Mutating a nanobody against a bacterial glycosyl transferase family 1 domain-containing protein

The target was a bacterial glycosyl transferase family 1 domain-containing protein: MLLVPARLEPQKGHCVLLEALPHVLREFPRARVVFAGEGTLRKLLEEQTQRLGLGQCVRFIGQQSNLEDWLALCDFTVLPSFYEGLPLAAIESLAAGRPMVATAVDGSAEVVLDGKTGITVPPGDSVRLAVAICQMLSDPESRSLMGQEGRRWVLRHFDEREQIRRTQELYLSASLLACNAMNSPHQSVQARIEKLRVTSTQIGERE

The starting nanobody, numbered sequentially along its chain, was: EVQLVESGGGLVQAGGSLRLSCVASGITISGAPMAWYRQPPGNERDWVATIYRDRTYYADSVKGRFTVSRDNAKNTLYLQMNSLEPEDTATYYCWDVARSIWGQGTLVTVSS

A model of the two together, with the target as the first chain:
Amino acid sequence: MLLVPARLEPQKGHCVLLEALPHVLREFPRARVVFAGEGTLRKLLEEQTQRLGLGQCVRFIGQQSNLEDWLALCDFTVLPSFYEGLPLAAIESLAAGRPMVATAVDGSAEVVLDGKTGITVPPGDSVRLAVAICQMLSDPESRSLMGQEGRRWVLRHFDEREQIRRTQELYLSASLLACNAMNSPHQSVQARIEKLRVTSTQIGERE
Amino acid sequence: EVQLVESGGGLVQAGGSLRLSCVASGITISGAPMAWYRQPPGNERDWVATIYRDRTYYADSVKGRFTVSRDNAKNTLYLQMNSLEPEDTATYYCWDVARSIWGQGTLVTVSS
Repeated sequence: MLLVPARLEPQKGHCVLLEALPHVLREFPRARVVFAGEGTLRKLLEEQTQRLGLGQCVRFIGQQSNLEDWLALCDFTVLPSFYEGLPLAAIESLAAGRPMVATAVDGSAEVVLDGKTGITVPPGDSVRLAVAICQMLSDPESRSLMGQEGRRWVLRHFDEREQIRRTQELYLSASLLACNAMNSPHQSVQARIEKLRVTSTQIGERE
Repeated sequence: EVQLVESGGGLVQAGGSLRLSCVASGITISGAPMAWYRQPPGNERDWVATIYRDRTYYADSVKGRFTVSRDNAKNTLYLQMNSLEPEDTATYYCWDVARSIWGQGTLVTVSS
């Protein structure tokens, strides 16, 4: 079972995964995919699922308050987004020991390390997405090792308390750099601090 | 109804350039995820480029030679293809990713 823990919005790229699934089912006809989320695309994704003949492969379970139970049941997760901040779903998946097939975008590329904690693909590329999914399905041992490595890596690098401390240090450093750059004609201290504050608050949000 | 219509294909010599257009009707493509795919003769469709908002992504085989863009006022997606090679011979399709709507395709033939 593959789990997609994401809101059903254009950003998250569910349509690319649906386009990939006919290729996956040729190699793995028993593959099953669960979409855990709600969003504006729910009806369109259901229509695409039926149009592609995927009605027995894909299940929509809505938004889940108990995502950790679904993570414990899945073999791996998929996050085919076109952009991400710091994706909490990816962090939660890896913290649960589940490797991820993700797009190589923004914060996903910082969390899902290609070949180590999962597999990364270009956003919008359904062919590479299908190949990556088939690679995960074909090798349970490699999948398990990626999950273990992902859990160790995420728990070391994305500890909430450590992230708050690093963010505070960045704010202090940016303030010092801005003071030095006041002899430069171009940047306001407040604008730089606001960019760093926005970055730090994304850790507490699920994407 | 909702349609995507590609145009601008044709026969071109290796090293030449073409610009493909994809005109959308019945929907607005501004800010939506859009993609170009191509199907070489006797092969399956393959990804070429993606555009979403101000972000663009390219297959390695076309990076540096092809540029995806859109004109929101004309509700049109473009693919500028430079330094064309015989391997670029294919039917090119545009795809509205969010709604999963495909165009009919436009044929590009690159002769050596």

All structures and outcomes were computed rather than measured, with each effect judged by comparing how the predicted interfaces scored.

Round 1 tried S100I in CDR3, which ranked far lower than the parent, here the starting design. Serine had lain against target Q48 and hydrogen-bonded to it, while its backbone bonded to target R51. Isoleucine only grazed target C15, L18 and Q48, apparently giving up polar contacts for very little packing.

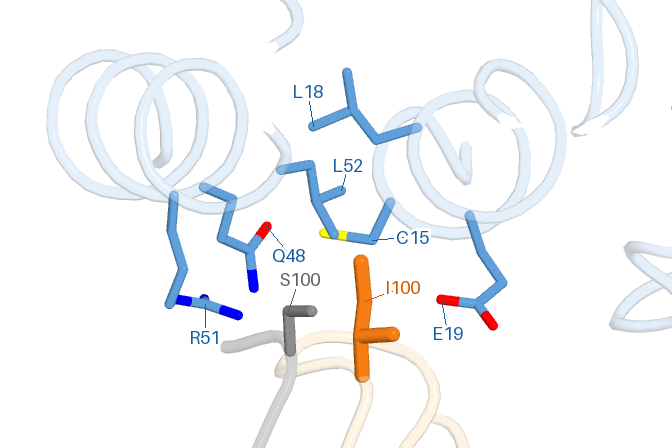
S100I near target C15, E19, Q48 and R51, with the old side chain gray, the new one orange and target residues blue. Here and below, any dashes link polar atoms that lie close in one sampled model; some don't hold up in repeat predictions, and the text doesn't count them.

In round 2, the CDR2 mutation Y57M was predicted to destabilize the complex greatly. Tyrosine had hydrogen-bonded to the backbone of target F82 and rested on target V105 and P123. Methionine has neither the ring nor the hydroxyl, though the variant's placement was too uncertain to show what it did instead.

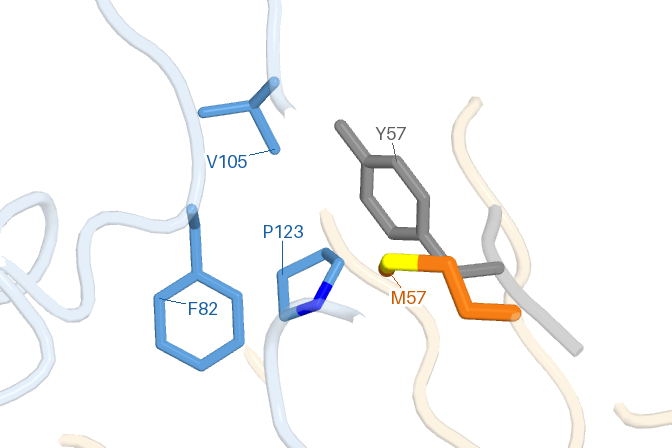
Y57M beside target F82, V105 and P123.

Round 3 brought A98S in CDR3 and left the ranking about level, so the parent stayed. Alanine had packed against target P10, whereas serine brushed target P10, C15 and L41. The added hydroxyl found no hydrogen-bond partner among these largely nonpolar neighbours.

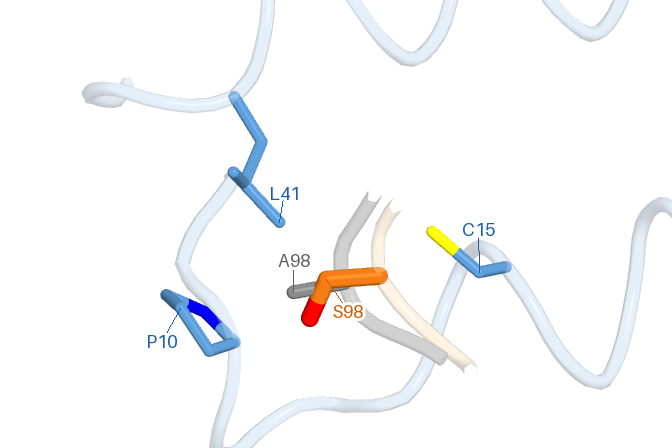
A98S with target P10, C15 and L41.

With V97W in CDR3, round 4 ranked much worse. Valine had sat against the ring of target F82, and the tryptophan variant could not be docked reliably. The much larger side chain may have been hard to accommodate.

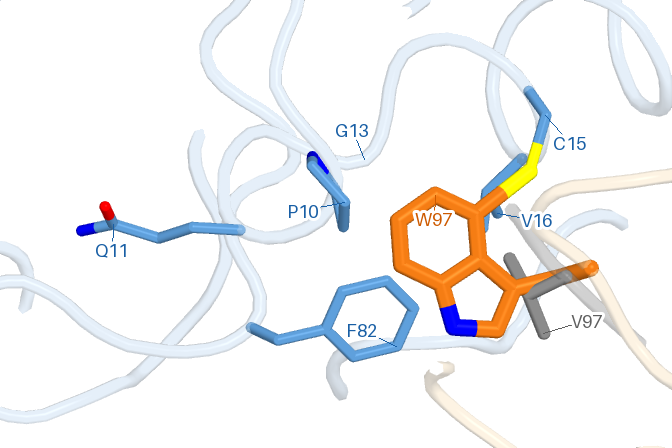
V97W among target P10, C15, V16 and F82.

Round 4's parent next received S100L in CDR3 for round 5, and predicted affinity increased, making this the new parent. Leucine traded serine's hydrogen bonds for packing against target C15 and Q48. Elsewhere, binder P33 and A98 came away from target P10, and binder E44 lost its salt bridge to target R26. Since isoleucine had fared badly, shape probably mattered more than hydrophobicity alone: leucine branches farther from the backbone.

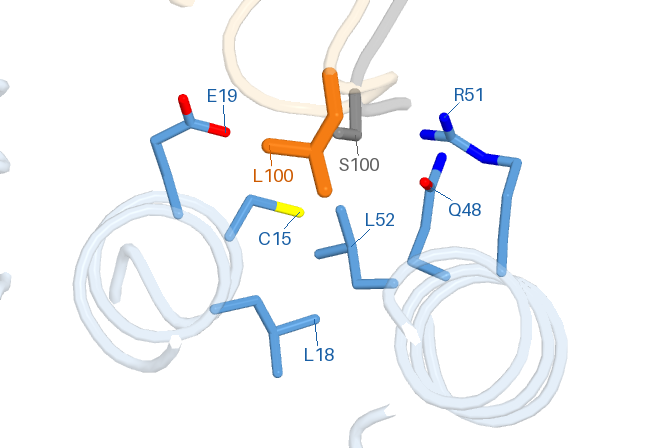
S100L near target C15, E19, Q48 and R51.

Y52F, the CDR2 mutation of round 6, was far inferior by the score. Tyrosine had nestled among target P10, Q11, F82 and Y83, and phenylalanine yielded no trustworthy binding geometry. Only a hydroxyl was removed, and it had shown no hydrogen bond to the target in the parent, so the contacts did not explain the drop.

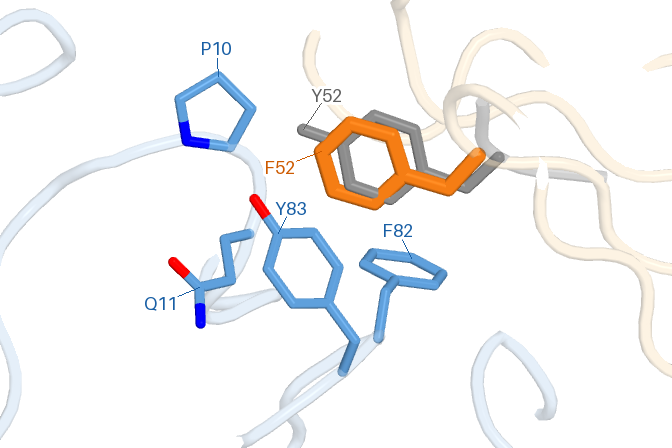
Y52F among target P10, Q11, F82 and Y83.

Round 7 put R99P into CDR3, and predicted affinity decreased sharply. The arginine's backbone had hydrogen-bonded to target Q48, while the proline variant's position was unresolved. Proline lacks an amide hydrogen and restricts the backbone, either of which could have upset the loop.

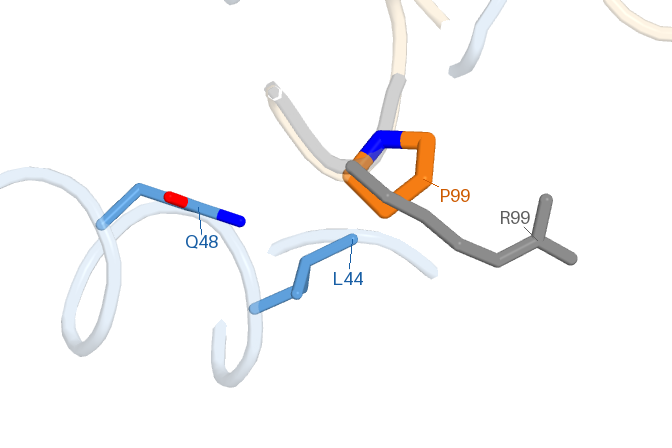
R99P laid onto the parent's pose, near target L44 and Q48.

In round 8, W95N in CDR3 ranked far lower. Tryptophan had covered target V16 and E19, and no dependable arrangement emerged with asparagine. A small polar amide probably could not replace the broad surface of the indole.

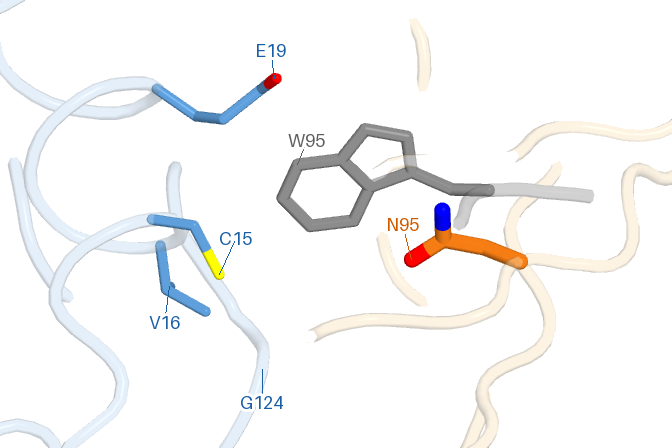
W95N with target C15, V16, E19 and G124.

Round 9 tested Y57E in CDR2, which was predicted to destabilize the complex substantially. Glutamate still touched target P123, but tyrosine's packing on target V105 and its bond to the target F82 backbone were gone. Binder P33 regained contact with target P10, evidently too little to offset a charged group on a mostly nonpolar patch.

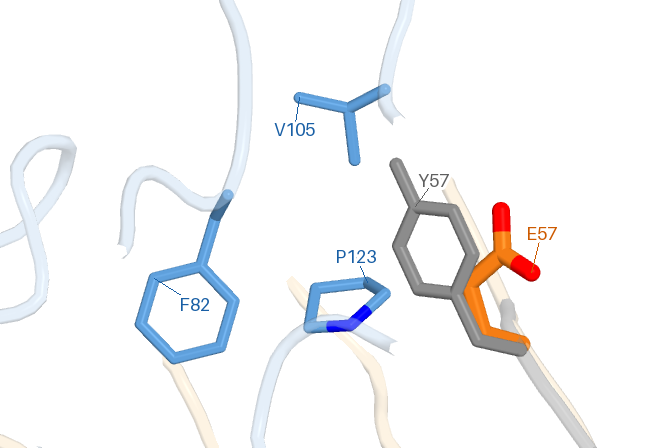
Y57E beside target F82, V105 and P123.

The CDR3 mutation R99N ranked higher in round 10 and joined L100 in the parent. The backbone hydrogen bond at this position switched from target Q48 to target R51. Neither side chain made a direct contact, so the cause was unclear, although asparagine may have suited the loop's conformation better.

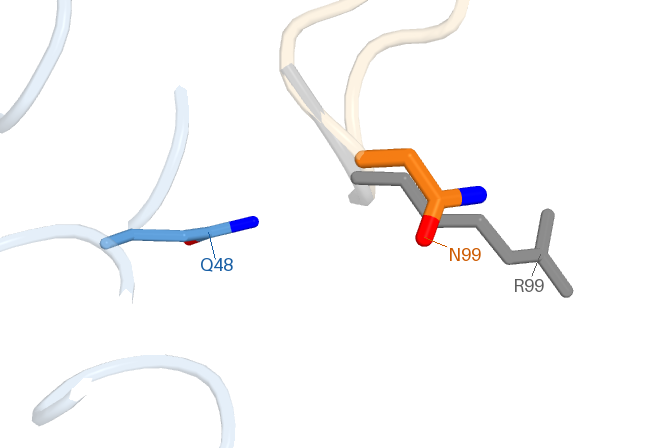
R99N next to target Q48.

Round 11 introduced A98V in CDR3, which was predicted to stabilize the complex and was carried forward. In the parent, alanine offered only a backbone hydrogen bond to target Q48. Valine kept that bond and added packing against target P10 and L41. Its extra methyl groups plausibly filled a nonpolar space that serine had only skimmed in round 3.

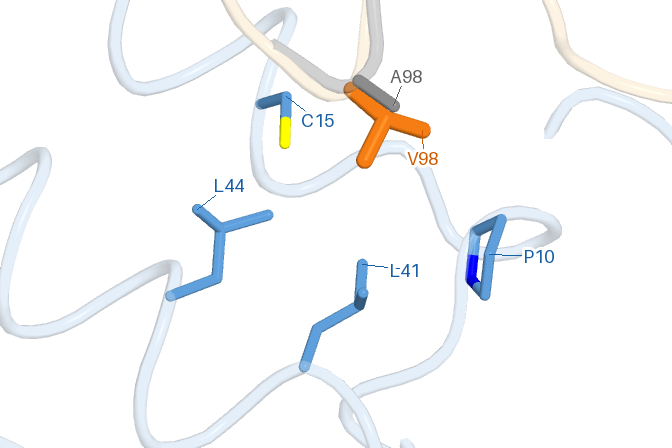
A98V with target P10, C15, L41 and L44.

In round 12, L100N in CDR3 ranked much worse. Asparagine kept leucine's contact with target Q48 but lost target C15. Binder T50 and V98 also lost their hydrogen bonds to target P123 and Q48, respectively. New contacts from binder W47 to target G124 and binder Y52 to target Q11 apparently did not compensate.

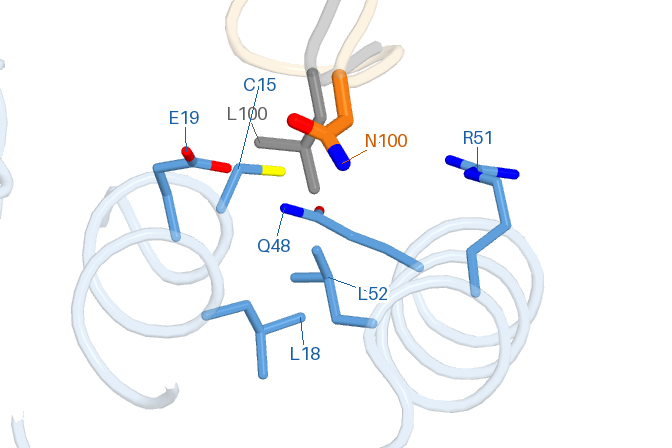
L100N near target C15, E19, Q48 and R51.

Y57A in CDR2 was inferior by the score in round 13. Alanine retained the contact with target P123 but reached neither target V105 nor the target F82 backbone. The penalty was milder than for methionine or glutamate on earlier parents, perhaps because a methyl group introduced nothing awkward.

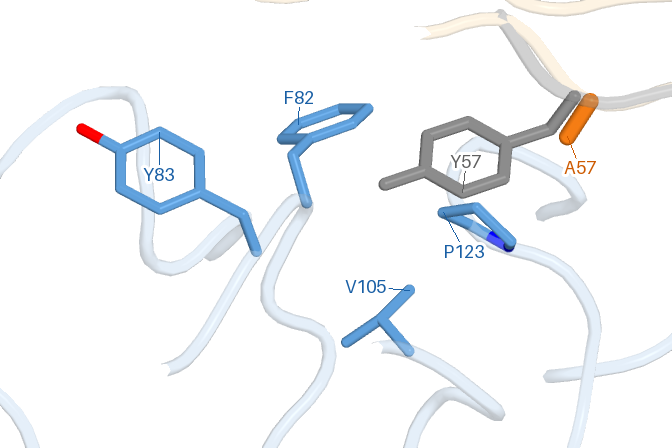
Y57A beside target F82, Y83, V105 and P123.

Round 14 tried Y57I at the same site, and predicted affinity decreased steeply. The variant could not be placed with confidence, leaving nothing to compare with tyrosine's contacts on target F82, V105 and P123. As with methionine, hydrophobic bulk seemed a poor substitute for a ring tipped with a hydroxyl.

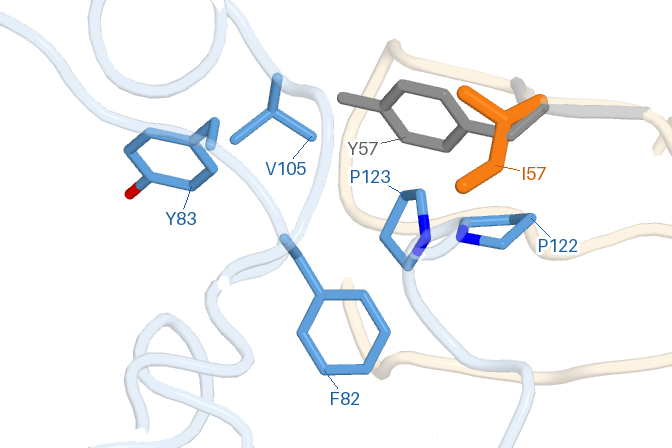
Y57I laid onto the parent's pose, near target F82, V105 and P123.

In round 15, the CDR3 reversion L100S ranked about the same, and leucine was retained. Packing on target C15 and Q48 gave way to glancing contacts with target E19, Q48 and R51. Binder D46 gained a salt bridge to target R128 but approached the like-charged target D125, and binder W102 lost its hydrogen bond to target E19. These shifts may have cancelled out, and leucine's earlier advantage seemed to depend on the surrounding loop.

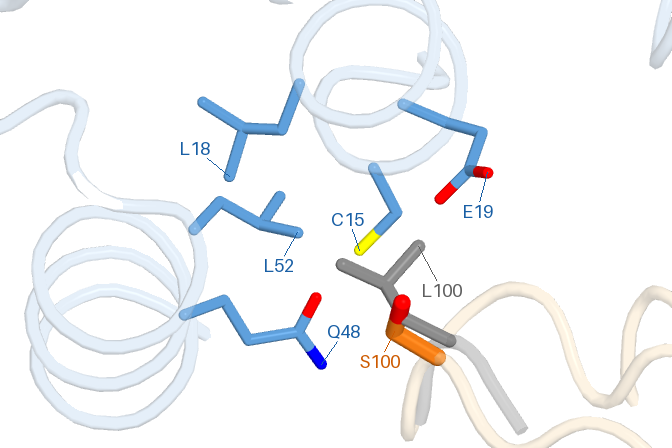
L100S near target C15, L18, E19 and Q48.

Round 16 placed P33D in CDR1, and the design ranked far lower. Proline had leaned on target F82, whereas the aspartate variant had no well-defined binding mode. A carboxylate is generally a poor partner for an aromatic face, and losing proline's rigidity may also have mattered.

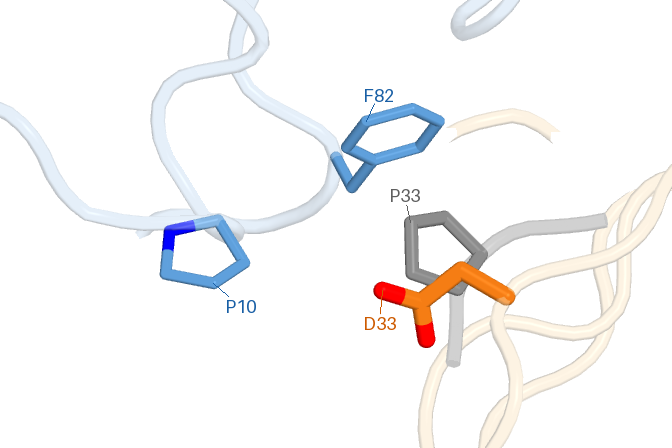
P33D with target P10 and F82.

V97W was tried on the updated CDR3 in round 17 and proved far inferior by the score. Where valine touched only target F82, tryptophan also reached target C15, V16, E19 and G124. However, binder Y37 lost its hydrogen bonds to target S126, and binder T50 its packing on target P123. The indole seemed to gain its contacts by prying neighbouring ones apart.

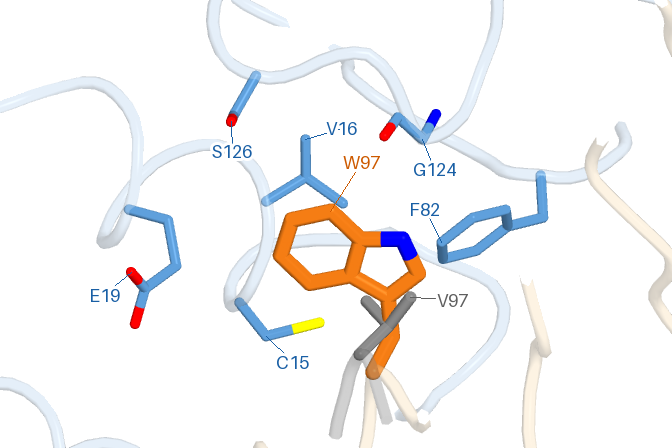
V97W among target C15, V16, E19, F82, G124 and S126.

In round 18, T50V in CDR2 was predicted to destabilize the complex severely. Threonine had fitted against target F82 and P123 and hydrogen-bonded to the latter's backbone. Valine is similar in size but has no hydroxyl, which suggested that the bond mattered, although the variant's modelled position was too doubtful to confirm it.

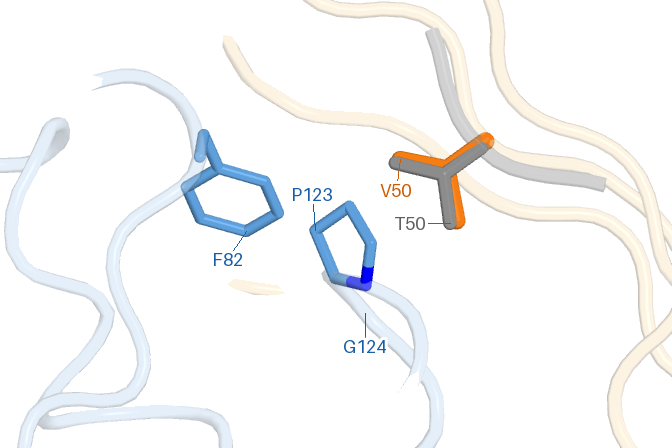
T50V laid onto the parent's pose, near target F82, P123 and G124.

The best design came from round 11, carried A98V, R99N and S100L, and ranked far higher than the start, with a confidently predicted interface: EVQLVESGGGLVQAGGSLRLSCVASGITISGAPMAWYRQPPGNERDWVATIYRDRTYYADSVKGRFTVSRDNAKNTLYLQMNSLEPEDTATYYCWDVVNLIWGQGTLVTVSS

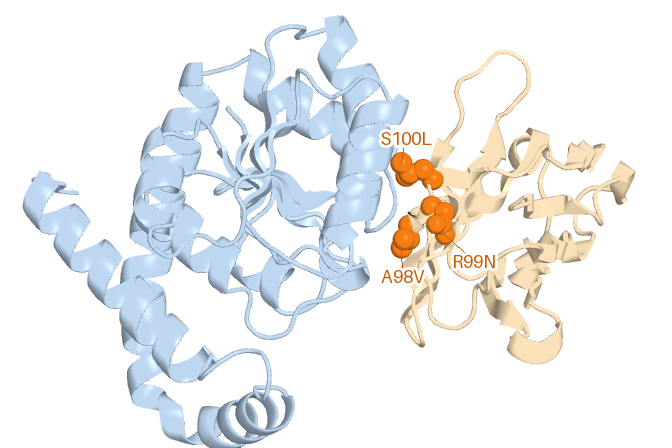
The final complex, with the target pale blue, the binder pale orange and the mutated side chains as orange spheres.

The predictions favored a binder that surrounded target F82 and P123 with proline at 33, a small hydroxyl-bearing threonine at 50, tyrosines at 52 and 57, and a compact valine at 97, while a broad tryptophan at 95 covered target V16 and E19. Binder Y37, W47, R53, R55 and W102 also contacted the target, including a salt bridge from R55 to target D106, but were never mutated.

The room for predicted improvement lay in CDR3: a modest hydrophobic side chain at 98 for target P10 and L41, asparagine at 99, and leucine at 100 for target C15 and Q48, although serine did about as well there in the final loop. The predictions disfavored removing the hydroxyl at binder 50 or 52, replacing the ring at 57 or 95, adding an acid at 33 or 57, and placing tryptophan at 97, proline at 99, or isoleucine or asparagine at 100.